# Mutating a minibinder against an archaeal PadR regulator

We started with an 84-residue minibinder that laid its second and third helices against a PadR family transcriptional regulator from Archaea. All the structures and binding outcomes here were computed, and none was measured.

The target's sequence: MLEEKRRGGMRFVILDILRDEELHGYGIAEKIEKIYGIEKPSSGLIYPILSKLKDEGLVEVCRRGDRDKKIYHITEKGLRYLEEHREELNDVKNILHNLGEFHRLGGHELMDTMHYLLKQMDEMSDEKKRRISEAIKEFTKKLRFIIDFSDINE

The starting binder's sequence: SRRRRRDDDDDDDDAEALAALNAWADNFDFDNYNPDVMGGFERHVALIVYFLLLLAMDPDSGLSPEERRETVRLAKRYLDLLEV

A model of the two together, with the target as the first chain:
Amino acid sequence: MLEEKRRGGMRFVILDILRDEELHGYGIAEKIEKIYGIEKPSSGLIYPILSKLKDEGLVEVCRRGDRDKKIYHITEKGLRYLEEHREELNDVKNILHNLGEFHRLGGHELMDTMHYLLKQMDEMSDEKKRRISEAIKEFTKKLRFIIDFSDINE
Amino acid sequence: SRRRRRDDDDDDDDAEALAALNAWADNFDFDNYNPDVMGGFERHVALIVYFLLLLAMDPDSGLSPEERRETVRLAKRYLDLLEV
Repeated sequence: MLEEKRRGGMRFVILDILRDEELHGYGIAEKIEKIYGIEKPSSGLIYPILSKLKDEGLVEVCRRGDRDKKIYHITEKGLRYLEEHREELNDVKNILHNLGEFHRLGGHELMDTMHYLLKQMDEMSDEKKRRISEAIKEFTKKLRFIIDFSDINE
Repeated sequence: SRRRRRDDDDDDDDAEALAALNAWADNFDFDNYNPDVMGGFERHVALIVYFLLLLAMDPDSGLSPEERRETVRLAKRYLDLLEV
């Protein structure tokens, strides 16, 4: 059964952007970055989604100005599709907004550092692991305290 | 019908999400993707999914069973951002 899987994928955000503008794929990625505060999705994600949306009749290519640039716009079918999937659109917008806020707080560096830590684990001495453990415990304690308690009285 | 309880639908959805996450993790080779076509967005979303999955599967994490299910659901919502 191919039920709706609550696919809050980027397709809904791409359609939402194209509701107001005609853009090529790079322009769509720039809008996503500007609106949500995240890094631009790559061409390797955006263009395959655009291709599928075009095959489904939800967007069309309109060639403008420079040769070989594909400029996309949403179709009437695409507008109806987006309206029928308003809940999925809102869910993706919430997740992207929250991701943008996480990254603004330093989440990029946090995630990169955790990934690096896991990649280096097999080569670490026991002393270095002990020092890292202490740092993690201090960090998580401080962060949890801020989350739970550190608001100034209203 | 006792075999058709409503609570089974939620458990089935959670199991499906975990299966999708595990399949994704098994097939995703983060070191072999082409950085010229995969930007920081996809990489960081993938890292979030991966760490949430590690957290949900770690028996020593201290998460309650409900917190684990919530973590799996969150990981799946992020994974859906990478759907082509």

On the binder's second helix, Phe41 nestled among the target's Met10, Ile38, Glu39, Pro41, Leu45, Leu96 and Leu99, while Glu42 hydrogen-bonded to the target's Ser42. Arg43 and His44 engaged the target's Asp112, and Phe51 covered its Met111, Met114 and Leu118. From the third helix, Arg77, Tyr78 and Leu81 gathered around the target's Ile95.

Each mutant was a changed binder, built on and compared with the best design so far, which we call the reference.

## Isoleucine in place of Arg43, methionine in place of Val45, leucine in place of Phe51

This mutant ranked worse than the starting design. Ile43 leaned on the target's His115 but gave up the salt bridge to its Asp112. The smaller Leu51 kept the target's Met114 while losing Met111 and Leu118. Those losses probably outweighed Met45's firmer contact with the target's Leu99.

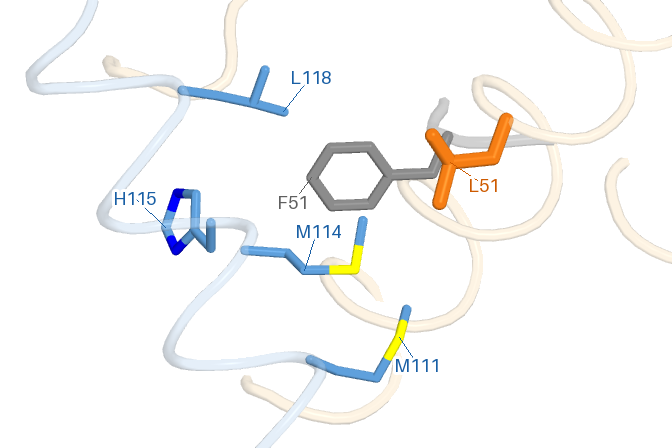
Leucine in place of Phe51 near the target's Met111, Met114 and Leu118, with the old side chain gray, the new orange and target residues blue. The close-ups each come from a single predicted structure, whose polar contacts are dashed; the discussion ignores those that don't recur across predictions.

## Asparagine in place of Gly40 and Phe41, lysine in place of Glu42

Predicted binding was sharply reduced, and the mutant could not be placed reliably on the target. We can only infer why: a small polar side chain would fill Phe41's greasy pocket poorly, and lysine cannot accept hydrogen bonds as Glu42 did.

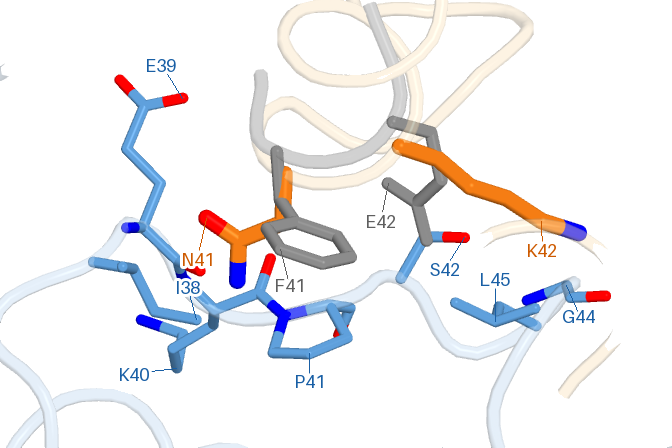
Asparagine in place of Phe41 and lysine in place of Glu42, overlaid on the reference pose near the target's Pro41, Ser42 and Leu45.

## Arginine in place of Val37 and Leu47, asparagine in place of Asp80

The mutant scored below the reference. Arg47 formed a salt bridge with the target's Asp112, and Asn80 hydrogen-bonded to its Gly9. However, position 37 lost its backbone bond to the target's Ser42, His44 let go of the target's Asp112, and Phe41 of its Met10. New polar contacts apparently did not repay those displaced.

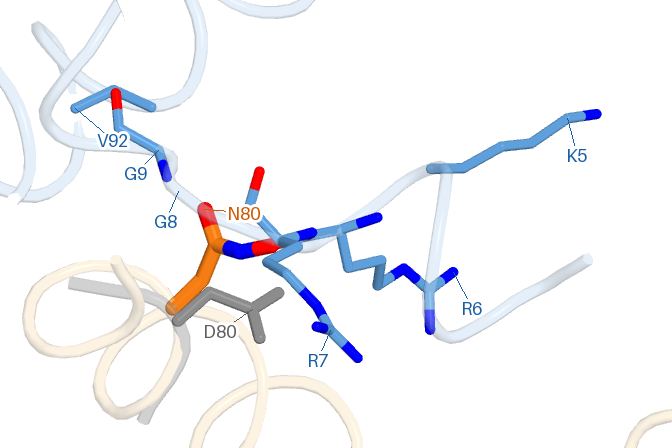
Asparagine in place of Asp80 beside the target's Arg7, Gly8 and Gly9.

## Asparagine in place of Glu42, glycine in place of Leu47, tyrosine in place of Phe51, histidine in place of Asp80

This combination ranked far worse. His80 gained hydrogen bonds to the target's Arg7, Gly9 and Glu88, but the second helix loosened. The shorter Asn42 only grazed the target's Ser42, and neither Gly47 nor Tyr51 held a lasting contact. Glycine may also have destabilized that helix.

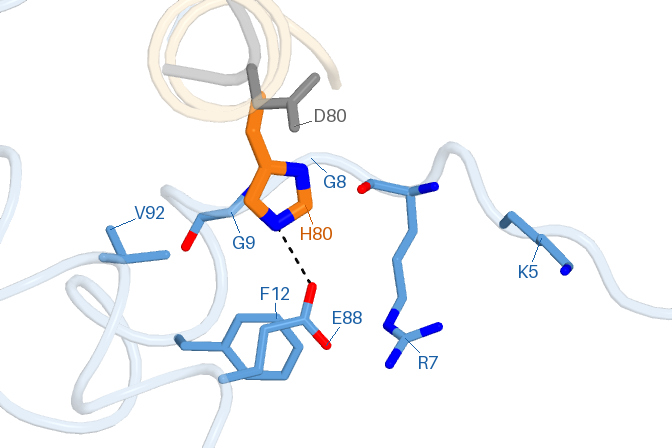
Histidine in place of Asp80 near the target's Arg7, Gly9 and Glu88.

## Alanine in place of Asp8 and Tyr33, tyrosine in place of Arg43 and His44

Predicted binding was improved. Tyr43 traded the salt bridge for packing and a hydrogen bond with the target's His115. Tyr44 kept a hydrogen bond to the target's Asp112 and spread across its Glu39, His108 and Met111. A broad ring with a polar tip plausibly suited this mixed surface. The alanines made little or no contact, though their contribution was not isolated. This mutant became the reference, carrying all four mutations forward.

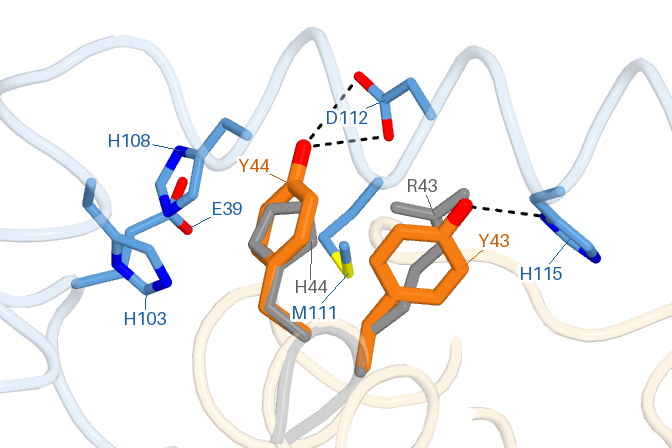
Tyrosine in place of Arg43 and His44 near the target's His108, Asp112 and His115.

## Leucine in place of Phe30, asparagine in place of Gly40, tyrosine in place of Phe41, isoleucine in place of Glu42

Against the new reference, this mutant ranked worse. Leu30 no longer reached the target's Leu118, Tyr41 lost its Glu39 and Leu96, and Ile42 had no polar side chain for its Ser42. Asn40 settled against the target's Glu39, seemingly too little compensation.

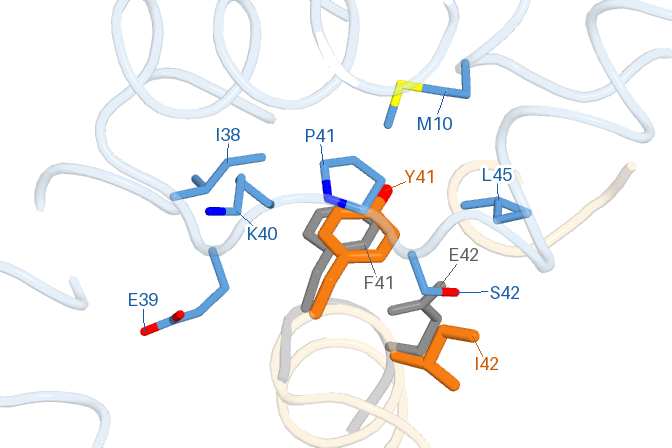
Tyrosine in place of Phe41 and isoleucine in place of Glu42 near the target's Met10, Pro41 and Ser42.

## Leucine in place of Phe30, tyrosine in place of Leu47, histidine in place of Arg77, valine in place of Glu83

The result scored far below the reference. Tyr47 gained a hydrogen bond to the target's His115, but Tyr43 turned toward its Asp112 and Leu30 nearly lost touch. His77 stayed on the target's Ile95, and Val83 met its Gly8. Disruption around the target's His115 may have contributed.

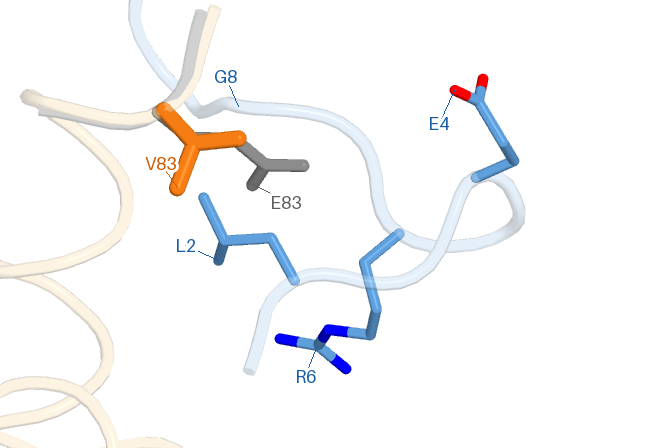
Valine in place of Glu83 near the target's Arg6 and Gly8.

## Glutamine in place of Glu42, isoleucine in place of Phe51, proline in place of Arg77

Predicted binding was greatly reduced. Gln42 retained only a hydrogen bond to the side chain of the target's Ser42, and Ile51 reached only its Met114. Pro77 scarcely met the target's Ile95 and, lacking a backbone amide hydrogen, may have distorted the third helix.

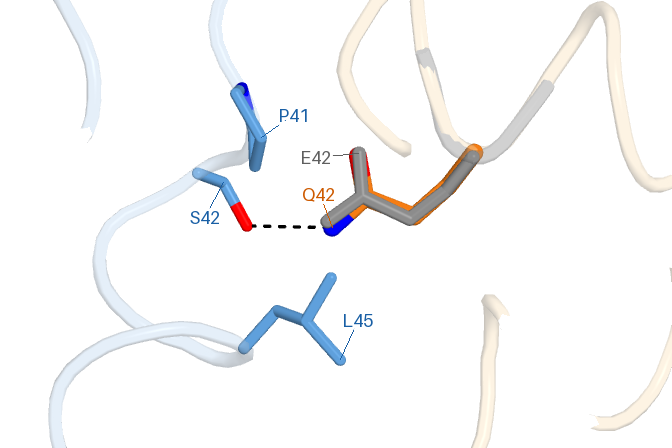
Glutamine in place of Glu42 beside the target's Pro41, Ser42 and Leu45.

## Tyrosine in place of Phe30, lysine in place of Met38 and Glu83, phenylalanine in place of Leu74

This mutant ranked far worse. Tyr30 lost phenylalanine's hold on the target's His115 and Leu118, while Lys38 and Phe74 found no stable partners. Lys83 brought positive charge near the target's Arg6 and Arg7, which could have been repulsive.

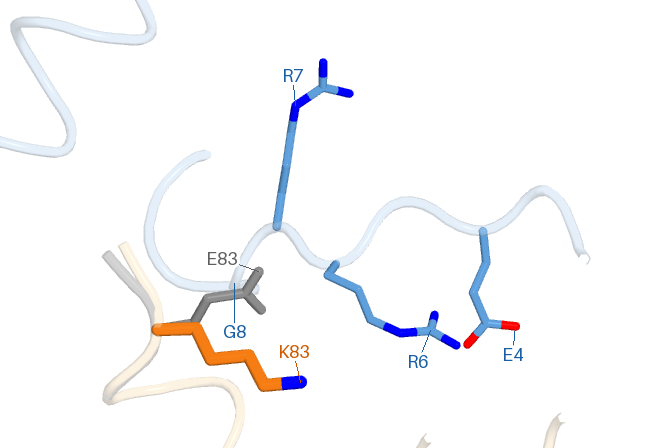
Lysine in place of Glu83 near the target's Glu4, Arg6 and Arg7.

## Aspartate in place of Tyr44 and Glu83, methionine in place of Tyr78, lysine in place of Leu81

Predicted binding was essentially unchanged. Asp44 hydrogen-bonded to the target's His108 but lost tyrosine's broad packing and approached the like-charged Glu39 of the target. Met78 kept the target's Leu99 but not Ile95. Meanwhile, Lys81 and Asp83 hydrogen-bonded to the target's backbone at Gly9 and Met10. Gains and losses seemed to cancel, and the reference stayed.

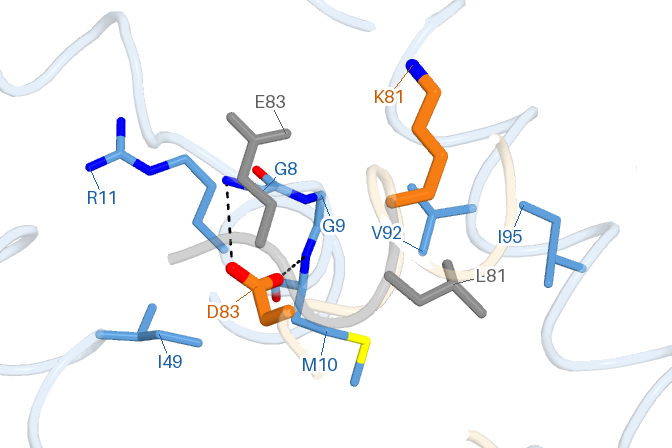
Lysine in place of Leu81 and aspartate in place of Glu83 near the target's Gly9 and Met10, with the old binder overlaid on the new pose.

## Tryptophan in place of Phe41, phenylalanine in place of Val45, alanine in place of Leu54

The mutant scored below the reference. Trp41 reached the target's Ile32 but lost Glu39 and Leu45, while Phe45 covered the target's Leu96 and Leu99. Ala54 remained out of contact. Extra bulk may have shifted the fit, since Phe51 left the target's Met111 and Leu81 its Leu96.

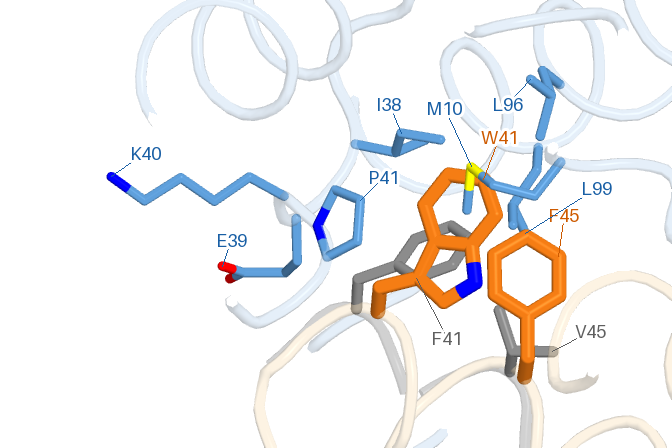
Tryptophan in place of Phe41 and phenylalanine in place of Val45 near the target's Met10, Leu96 and Leu99.

## Glutamate in place of Asp31, lysine in place of Tyr44, valine in place of Leu82

Here predicted binding was reduced. Glu31 and Val82 stayed peripheral. Lys44 touched only the target's His108 and formed no salt bridge with the nearby acids. Losing tyrosine's packing and hydrogen bond, with little gained elsewhere, was the likeliest cause.

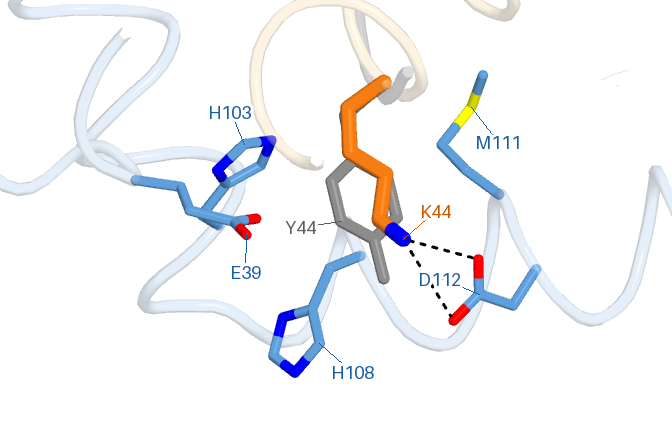
Lysine in place of Tyr44 near the target's Glu39, His108 and Asp112.

## Arginine in place of Glu16, tyrosine in place of Asp31, phenylalanine in place of Tyr43, histidine in place of Leu47

This mutant fell far below the reference. Phe43, lacking the hydroxyl, lost the target's His115, as did His47 and the unmutated Phe30. Arg16 and Tyr31 made no persistent contact. The shared loss suggested that the target's His115 was an important anchor.

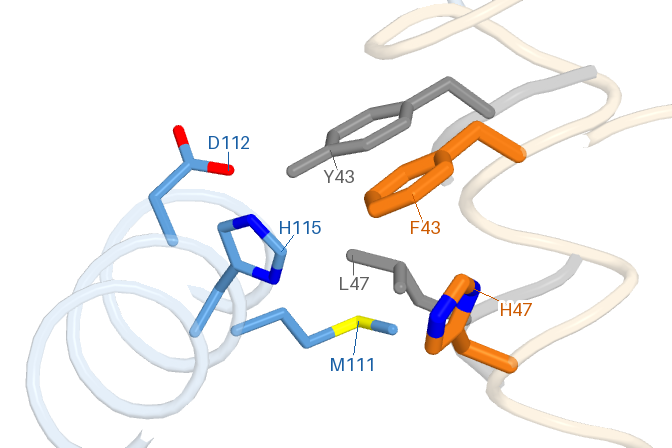
Histidine in place of Leu47 and phenylalanine in place of Tyr43 near the target's Met111 and His115.

## Tyrosine in place of Phe51, phenylalanine in place of Leu81, alanine in place of Leu82

These mutations ranked worse. Tyr51 kept its packing and added hydrogen bonds to the target's backbone, Phe81 additionally reached the target's Gly9 and Val92, and Ala82 remained marginal. Tyr43 moved from packing against the target's His115 to bonding with its Asp112, but the contacts offered no clear explanation.

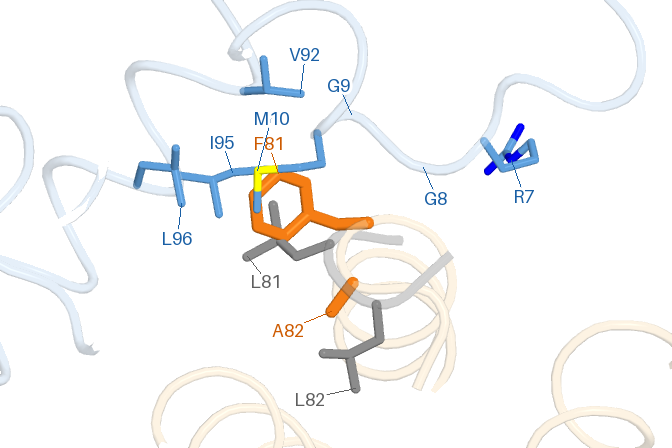
Phenylalanine in place of Leu81 and alanine in place of Leu82 near the target's Met10, Val92 and Ile95.

## Glutamine in place of Phe30, histidine in place of Asp80, asparagine in place of Leu81, tryptophan in place of Val84

Predicted binding dropped steeply, and no trustworthy pose emerged. Phe30 had rested on the target's His115 and Leu118, and Leu81 on its Met10, Ile95 and Leu96. Making both polar at once may have loosened separate parts of the interface.

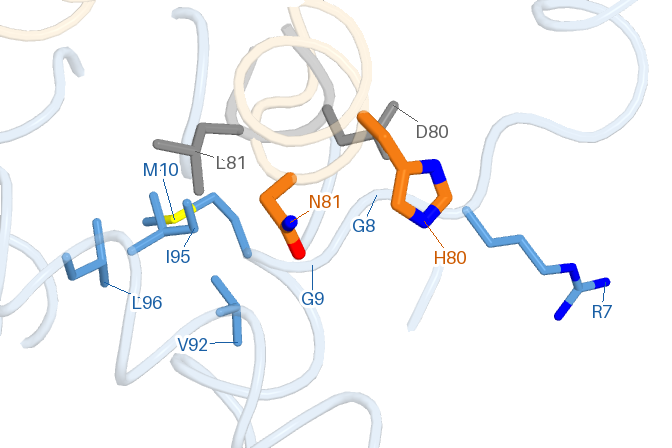
Asparagine in place of Leu81 and histidine in place of Asp80 near the target's Gly8, Met10 and Ile95.

## Leucine in place of Tyr44, methionine in place of Phe51 and Leu81, tyrosine in place of Val84

The reference ranked better than this mutant. Leu44 packed against the target's Leu99 and Met111 but could not hydrogen-bond to its Asp112. Met51 lost the target's Leu118, and Met81 exchanged its Leu96 for Gly9 and Val92. Tyr84 swapped a bond to the target's Lys52 for one to its Gly44. The second helix's losses may have dominated.

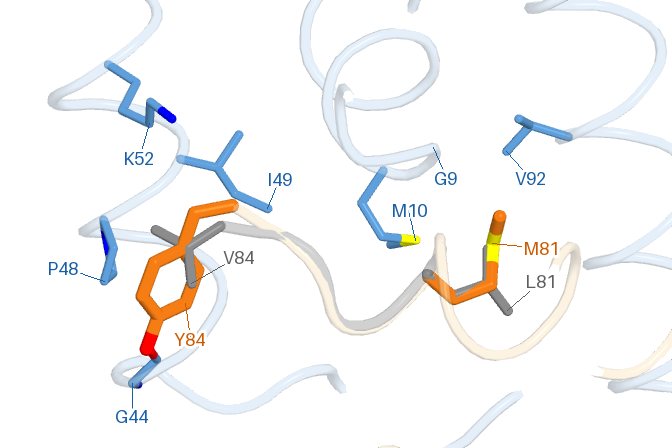
Methionine in place of Leu81 and tyrosine in place of Val84 near the target's Met10, Gly44 and Pro48.

## Asparagine in place of Asp31, methionine in place of Ile48, alanine in place of Arg77

This mutant scored above the reference. Ile48 had only brushed the target's Leu99 and Met111, whereas the longer, flexible Met48 packed against its Phe102 and Met111. Asn31 still grazed the target's Lys119, and Ala77 kept its Ile95. Better hydrophobic filling was a plausible cause, although alanine also favors helices and no mutation was tested alone. All three passed into the new reference.

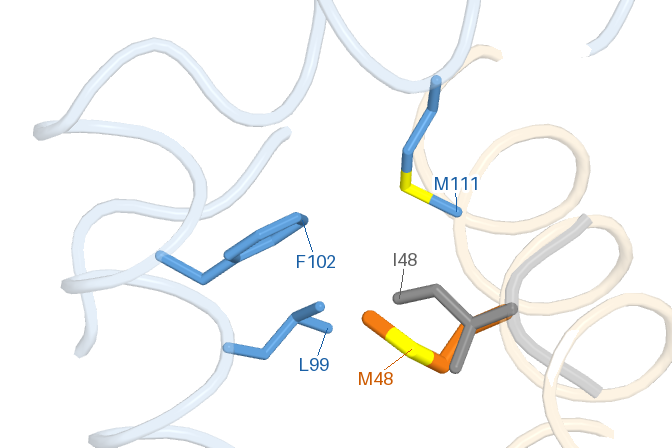
Methionine in place of Ile48 near the target's Leu99, Phe102 and Met111.

## Phenylalanine in place of Tyr44 and Leu47, histidine in place of Tyr78, methionine in place of Leu81

The mutant ranked far worse. Phe44 spread toward the target's Ile38, Leu99 and Phe102 but lost the hydrogen bond to its Asp112. Phe47 and His78 kept their partners, and Met81 added the target's Val92 and Ile95. Phe41 and Phe51 lost the target's Glu39 and Met111, respectively. These changes did not readily explain so large a drop.

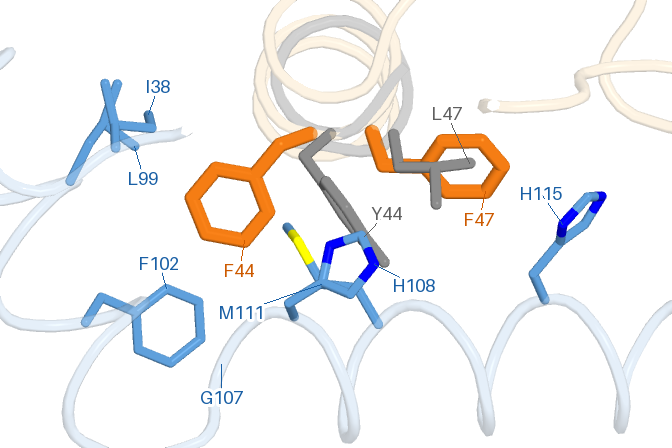
Phenylalanine in place of Tyr44 and Leu47 near the target's Phe102, Met111 and His115.

## The design with all retained mutations

The best design carried Ala8, Asn31, Ala33, Tyr43, Tyr44, Met48 and Ala77. It ranked far better than the start, and its interface was predicted with confidence.

Its sequence: SRRRRRDADDDDDDAEALAALNAWADNFDFNNANPDVMGGFEYYVALMVYFLLLLAMDPDSGLSPEERRETVRLAKAYLDLLEV

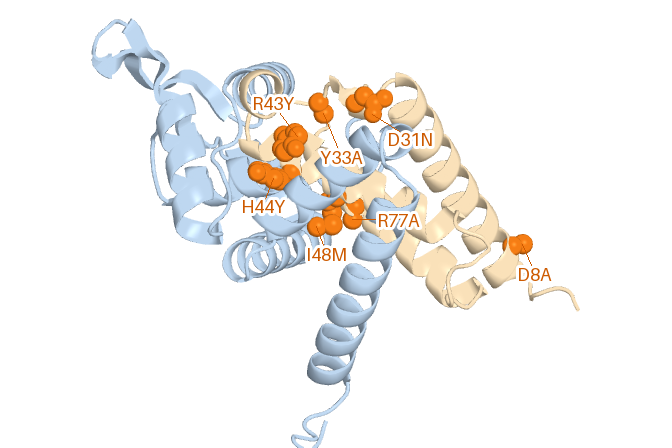
The whole final complex, with the target pale blue, the binder pale orange and side chains differing from the start as orange spheres.

## What the predictions favored against this target

The predictions favored a hydrophobic core on the second helix: phenylalanine at binder position 41 between the target's Met10, Leu45 and Leu96, methionine at 48 against its Phe102 and Met111, and phenylalanine at 51 across its Met111, Met114 and Leu118.

Around that core, they favored side chains that both packed and hydrogen-bonded: glutamate at 42 for the target's Ser42, tyrosine at 43 for its His115, and tyrosine at 44 for its Asp112. Phe30 and Leu47 completed the cover of the target's His115. On the third helix, a small Ala77 sufficed beside Tyr78 and Leu81 on the target's Ile95, Leu96 and Leu99 patch. Positions 44, 78 and 81 tolerated replacement in a mutant that gained backbone bonds to the target's Gly9 and Met10.

The predictions argued against replacing Phe30, Phe41, Glu42, Leu47 or Phe51, and against introducing glycine or proline within the helices, although these mutations always came with others. Added contacts often failed to help when established ones were lost, particularly around the target's His115.